The target is an actinomycete protein of the antibiotic biosynthesis monooxygenase subfamily: MAVWEIVRITVPEGEQEDFETVVRRYLPALQEEKGCLDLKLLRATDAEGALLLCVAWESKEYHTEVFTKTETFAEFAGVMAPYFVSPPEAFHAEVVINGLDSTR

The starting binder is a nanobody: EVQLVESGGGLVQPGGSLTLSCAASGFTFSDYYMAWYRQAPGKKRELVAYIFNDGLINYMKSVKGRFTISRDNAKNSVYLQMNSLRAEDTAVYYCAAIEPYSLGPYWGQGTLVTVSS

Co-folded model of the target and the binder:
Amino acid sequence: MAVWEIVRITVPEGEQEDFETVVRRYLPALQEEKGCLDLKLLRATDAEGALLLCVAWESKEYHTEVFTKTETFAEFAGVMAPYFVSPPEAFHAEVVINGLDSTR
Amino acid sequence: EVQLVESGGGLVQPGGSLTLSCAASGFTFSDYYMAWYRQAPGKKRELVAYIFNDGLINYMKSVKGRFTISRDNAKNSVYLQMNSLRAEDTAVYYCAAIEPYSLGPYWGQGTLVTVSS
Repeated sequence: MAVWEIVRITVPEGEQEDFETVVRRYLPALQEEKGCLDLKLLRATDAEGALLLCVAWESKEYHTEVFTKTETFAEFAGVMAPYFVSPPEAFHAEVVINGLDSTR
Repeated sequence: EVQLVESGGGLVQPGGSLTLSCAASGFTFSDYYMAWYRQAPGKKRELVAYIFNDGLINYMKSVKGRFTISRDNAKNSVYLQMNSLRAEDTAVYYCAAIEPYSLGPYWGQGTLVTVSS
């Protein structure tokens, strides 16, 4: 069962699109991580400068014990860091309800 | 309280060398990626090098072979040895501490390096 990492990120006013571009640049590297199953970057529409980075991992341990010790992590974290207004809030979650058919 | 204090910046001629130091406190030093960033006038702050414990080290392409990052966990310190300096290396250099799980960077105040003849 996939485990989702949820990261709430706040970037400076006017820098959201630049930040989104940085994240998009690293998608090929993340696709090479076999334990990285999905990534969504959500832009908050009612909280200025806020985004949610949501990453599906094959396990919590793959994220916390394997991925965080890779060059991909270090480089990705390193290029994102200058955009953060404050340290992001982060946690892991599991899907307990997968309700509606996504093909709709 | 997390504190990072950089030192060692100054004026140097092209081809010269400087060593930057960063003293850290307020966290378990060995658990963090330590990094150097730099910001030239009118440019974005950019990653220069990172180091995690004794194992994982990397550099931006333009400084590889000229700069060496190292850390001393007993002294809670990280260093950047800068050799063969060029005018384009002129910038304010920042020490950063990045917690792997929260991604939250902590920044030092910066130290100015000027490479000019």

The site is a largely helical stretch of the target, from about T64 to F84. The binder's CDR1 and CDR2 lie against target T68 to A74, CDR3 reaches target T64, F73 and F84, and framework residues cover target G78, A81 and P82. Numbering is sequential along each chain, with no antibody scheme. Nothing here is measured: all structures and outcomes are a model's predictions.

Problem 1. Binder Y50 rests on target A74, and binder L56 on target T70 and E71. What do Y50→G and L56→Y do together?

Solution. They score far below the start, and the model cannot place the binder reliably. Glycine may leave a hole over target A74, or the new tyrosine may crowd its neighbours. Neither edit is kept.

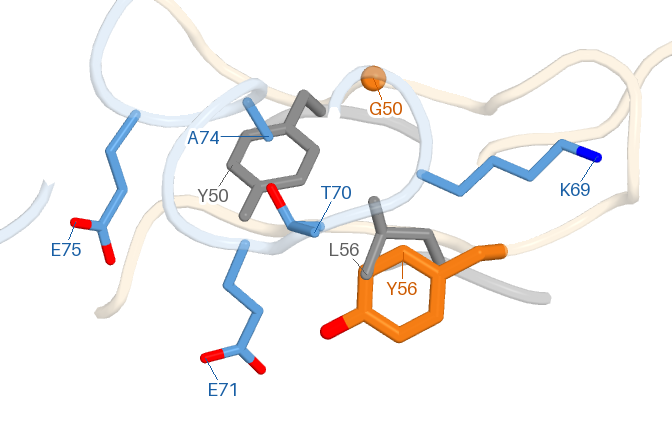
Binder edits Y50→G and L56→Y near target T70, E71 and A74, with old side chains gray, new ones orange and target residues blue. These views use one predicted model apiece and draw its polar contacts as dashes; the text goes by what most predictions agree on, which may be fewer bonds.

Problem 2. In CDR3, Y101 lies against target T64, while S102 grazes target P88 and A90. How do Y101→R and S102→A fare?

Solution. The predicted loss is large, and the start stands. With no dependable binding geometry to inspect, one guess is that flexible, charged arginine replaces the flat ring poorly.

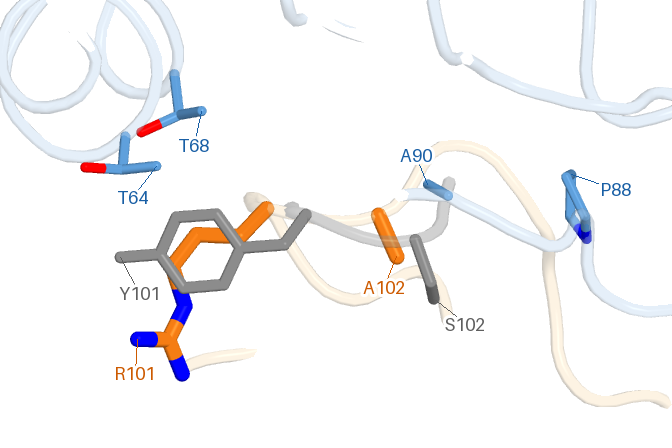
Binder edits Y101→R and S102→A near target T64, P88 and A90.

Problem 3. CDR3 has P100 on target T68 and F73, and P105 on target A81 and F84. What follows from P100→R and P105→V?

Solution. The pair is predicted to stabilize the complex greatly and is carried forward. R100 keeps the old contacts and hydrogen bonds to target T68 and the backbone of T64, despite lying against positive target K69. V105 covers the same residues as proline, and binder Y50 now reaches target E75. The new bonds or a freer loop may help, but neither edit can be credited alone.

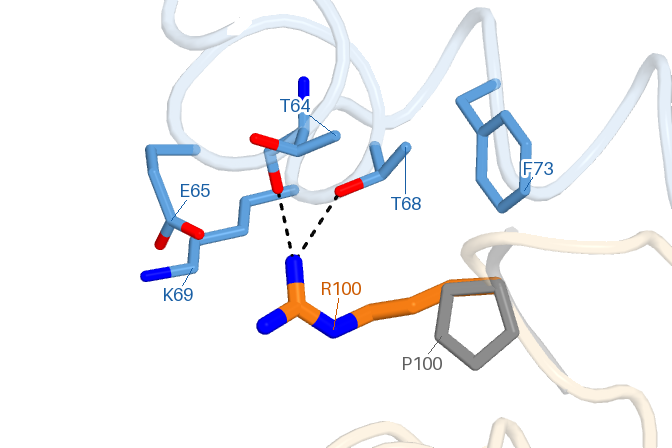
Binder edit P100→R near target T64, T68, K69 and F73.

Problem 4. In CDR2, F52 leans on target K69, and N53 has no lasting contact. What is the effect of F52→L with N53→D?

Solution. They are expected to hurt and are dropped. L52 still meets target K69, but binder Y33 shifts its hydrogen bonding from the backbone of target T68 to that of A74 and G78, and binder R100 loses its hydrogen bonds. This rearrangement may be the cost.

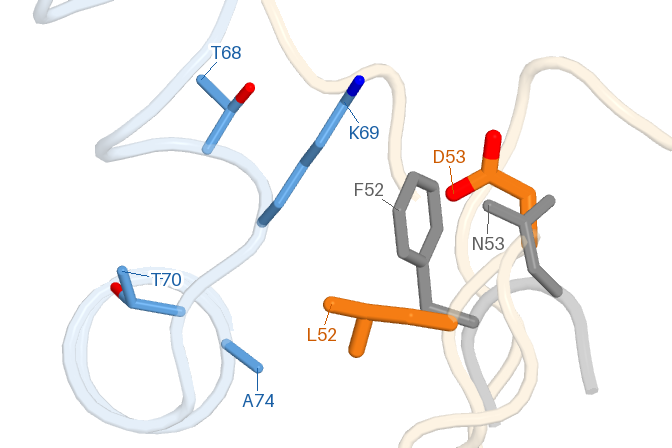
Binder edits F52→L and N53→D near target T68, K69 and A74.

Problem 5. Y33 in CDR1 bonds to the backbone of target T68 and touches target F73 and A74. What if Y33→L accompanies F52→L, beside target K69?

Solution. The result scores about level with the best design so far, which stays. L33 holds only target A74, L52 adds A74 to K69, and binder I98 settles on target A77 and A81. Added nonpolar contact may offset what the tyrosine supplied.

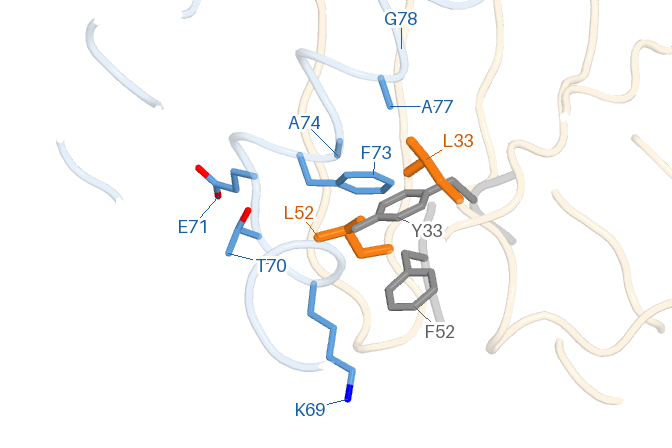
Binder edits Y33→L and F52→L near target K69, F73 and A74.

Problem 6. Binder L56 skims target K69 to E71, binder R100 bonds to target T64 and T68, and binder L103 sits on target F73 and F84. How do L56→P, R100→I and L103→Y compare?

Solution. This design is far less likely to bind, by the model, and is discarded. Y103 bonds to target E5 and spreads onto V7, A77 and P88, but I100 lacks arginine's hydrogen bonds. P56 only brushes target K69 and may strain CDR2. A wider footprint does not guarantee a predicted gain.

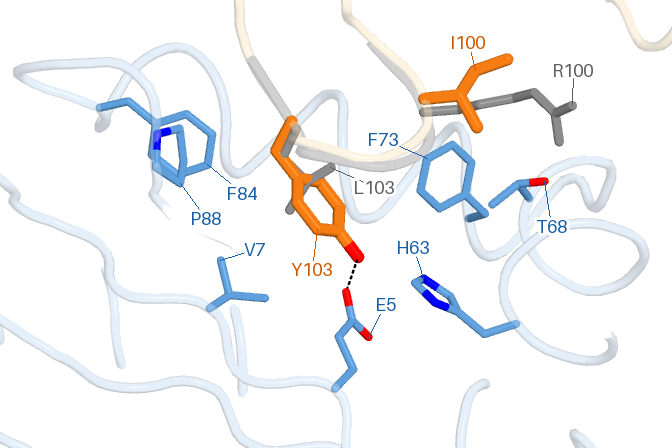
Binder edits L103→Y and R100→I near target E5, V7, T68, F73 and F84.

Problem 7. In CDR3, R100 bonds to target T64 and T68, while L103 and V105 share target F84. What comes of R100→P, L103→F and V105→I?

Solution. A large predicted loss rules them out. F103 reaches target V7, A77 and M80, but P100 retains only target T68, I105 makes faint contact, and binder W107 leaves target P82. Besides the lost bonds, bulkier side chains may unseat the loop.

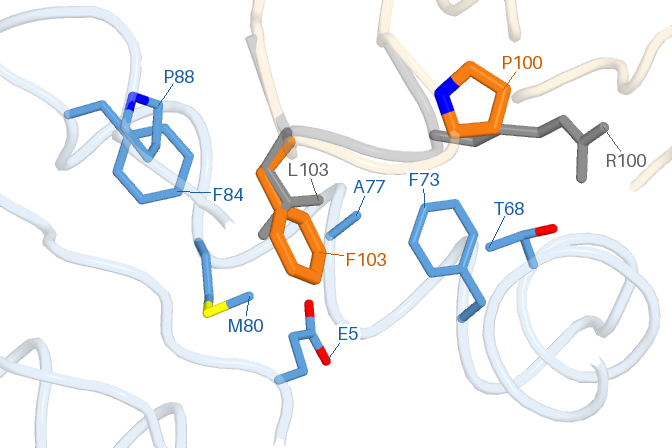
Binder edits L103→F and R100→P near target T68, F73, M80 and F84.

Problem 8. Binder E99 has no regular partner, binder R100 grips target T68, and binder V105 covers target A81 and F84. What happens when E99→R joins the reversions R100→P and V105→P?

Solution. The set is predicted to destabilize the complex greatly and is rejected. No trustworthy placement emerges. Undoing trial 3 probably matters, but the start binds with both prolines in the model, so R99 may add its own penalty.

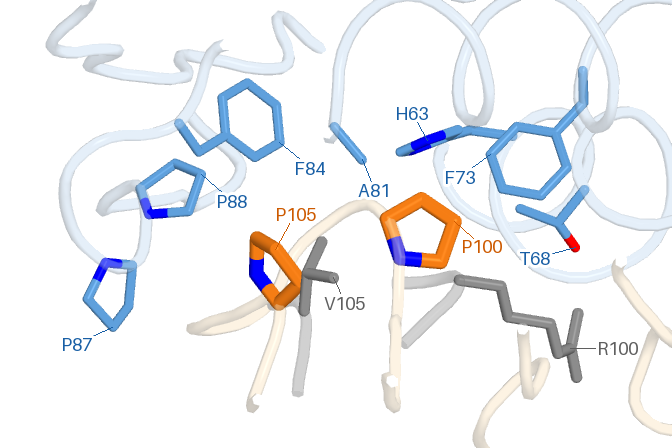
Binder edits R100→P and V105→P near target T68, F73, A81 and F84.

Problem 9. Binder Y33 engages target T68, F73 and A74, whereas I57 in CDR2 makes no consistent contact. Where do Y33→L and I57→K land?

Solution. They score above the best design so far, and both are kept. L33 touches just target A74, while binder F52 extends onto target T70 and A74. Binder R100 gives up its bond to target T64. K57 only grazes target E71, but their opposite charges may help, as may the extra room for F52.

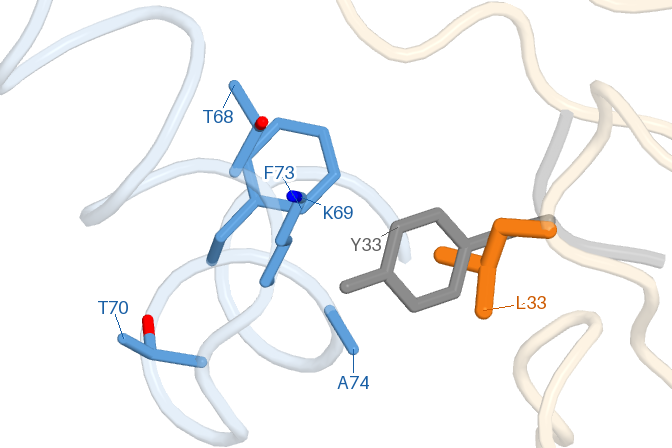
Binder edit Y33→L near target T68, F73 and A74.

Problem 10. Binder F52 now spans target K69, T70 and A74, and I98 in CDR3 brushes target G78. What do F52→S and I98→H bring?

Solution. They are expected to hurt badly and are not kept. S52 loses touch with the target, and binder R100 leaves target T68 and F73 for a salt bridge with E65. H98 meets target A77, and binder N58 bonds to target E75, but these additions apparently cannot replace the lost packing.

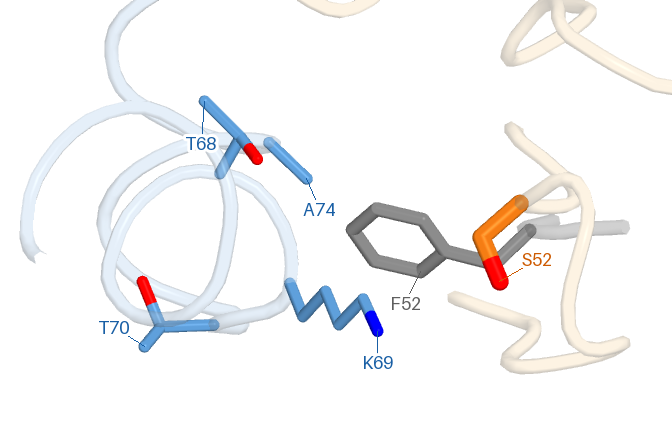
Binder edit F52→S near target K69, T70 and A74.

Problem 11. Binder L33 rests on target A74, and binder R100 lies on target T68 and F73, near the like charge of K69. How does the model judge L33→K with R100→E?

Solution. It finds binding far less likely and settles on no clear arrangement, so both are dropped. Glutamate might seem a natural partner for target K69, but burying new charges near target F73 and A74 could cost more than that attraction returns.

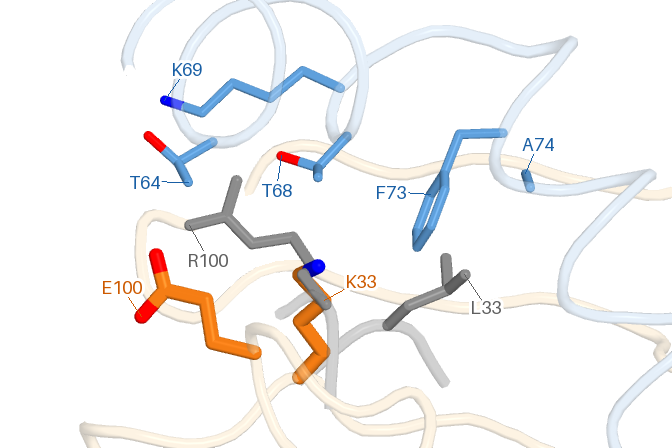
Binder edits R100→E and L33→K near target K69, F73 and A74.

Problem 12. Binder R100 hydrogen bonds to target T68, and its neighbour Y101 lies on target T64. What about R100→T and Y101→H?

Solution. The prediction is essentially unchanged, and the best design so far remains. T100 covers target T68 and F73 without the bond, while H101 gains one to the backbone of target T64. These changes may cancel, and arginine appears replaceable in this setting.

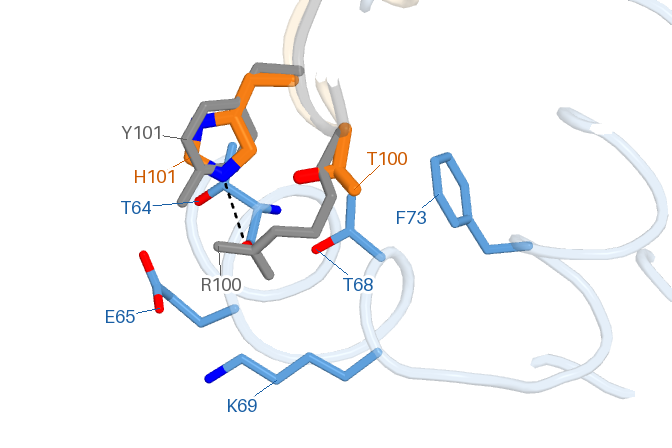
Binder edits Y101→H and R100→T near target T64, T68 and F73.

Problem 13. Binder F52 contacts target K69, T70 and A74, and binder V105 contacts target A81 and F84. What results from F52→Y and V105→Y?

Solution. The pair scores far below the best design so far and is set aside. Y52 bonds to the backbone of target T68, T70 and A74, yet Y105 loses target A81, and binder N58 loses a bond to target E71. Tyrosine may be too large at 105, or the new bonds may not repay stripping water from the hydroxyl at 52.

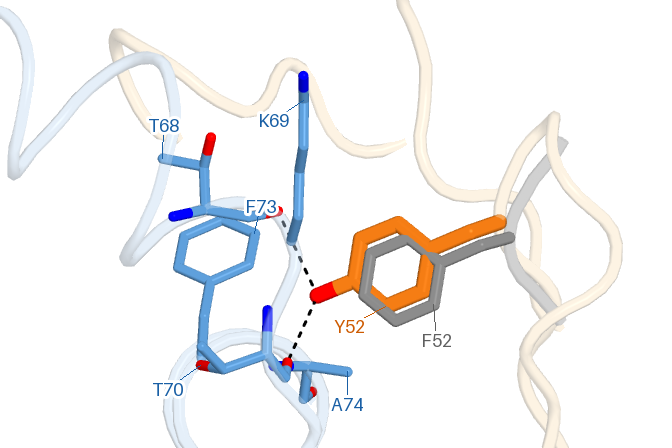
Binder edit F52→Y near target T68, T70 and A74.

Problem 14. Binder F52 still lies across target K69, T70 and A74, while binder N53 and E99 lack stable contacts. How do F52→L, N53→D and E99→H turn out?

Solution. They give a predicted gain, and all are carried forward. L52 fits against target K69, F73 and A74. Binder L56 gains target E71 and binder I98 gains target A77 and A81, though binder K44 leaves target Y83. Neither D53 nor H99 engages the target, so contacts do not explain their roles. The same CDR2 edits score lower in trial 4, which suggests that their value depends on binder L33, K57 or H99.

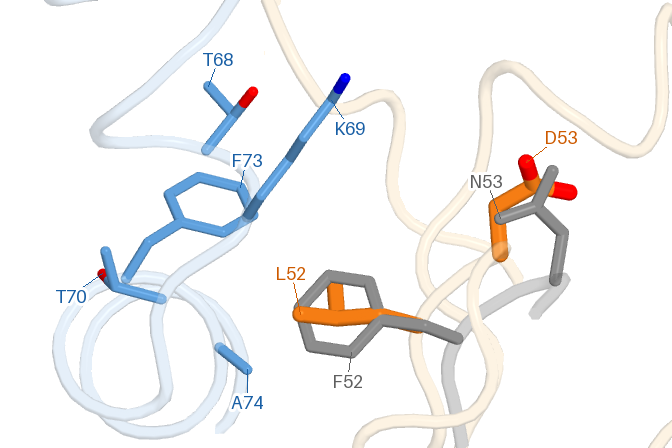
Binder edits F52→L and N53→D near target K69, F73 and A74.

Problem 15. Binder L52 touches target K69, F73 and A74, binder L56 touches target E71, and binder L103 touches target F73 and F84. What do L52→V, L56→I and L103→I change?

Solution. They are predicted to destabilize the complex, so the leucines stay. I56 keeps target E71 and I103 adds target V7 and P88, but V52 scarcely reaches target A74. Valine's shorter reach is a plausible cause.

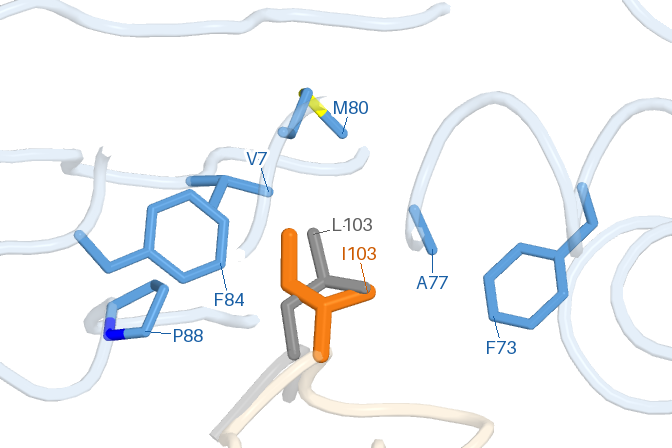
Binder edit L103→I near target V7, F73, F84 and P88.

Problem 16. With binder L56 against target E71 and binder R100 across target T68 and F73, what is the verdict on L56→H and R100→N?

Solution. This is a predicted loss, and neither edit is adopted. H56 drifts off the target, and N100 holds target T68 but not F73. Either loss of packing could be responsible.

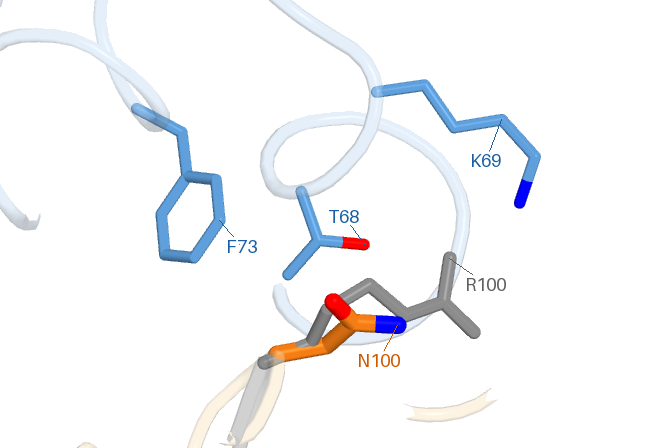
Binder edit R100→N near target T68, K69 and F73.

The best design overall comes from trial 14 and carries Y33→L, F52→L, N53→D, I57→K, E99→H, P100→R and P105→V. It scores far above the start, with a confidently modelled interface: EVQLVESGGGLVQPGGSLTLSCAASGFTFSDYLMAWYRQAPGKKRELVAYILDDGLKNYMKSVKGRFTISRDNAKNSVYLQMNSLRAEDTAVYYCAAIHRYSLGVYWGQGTLVTVSS

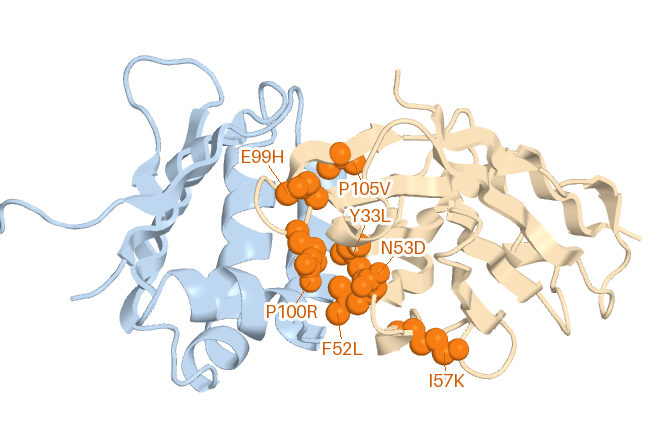
The final complex, with the target pale blue, the binder pale orange and side chains that differ from the start as orange spheres.

The predictions favor a binder that covers target F73, A74, A77, A81 and F84 with medium-sized nonpolar side chains: L33, L52, I98, L103 and V105. At binder position 100 they favor reaching both target T68 and F73, as arginine does, or threonine when paired with H101. Around this core, binder Y50 lies on target A74 and E75, binder L56 on target E71, and a ring at 101 on target T64. The unedited framework contributes Y37, L47 and W107 around target G78 to P82, and a salt bridge from K44 to target D18.

Because every trial combines edits, the cautions are inferences. The predictions disfavor designs with glycine at binder position 50, short side chains at 52, larger ones at 103 or 105, proline back at 100, arginine at 101, or lysine at 33 with glutamate at 100. They favor preserving the snug fit around target F73 and A81 over adding hydrogen bonds at its expense.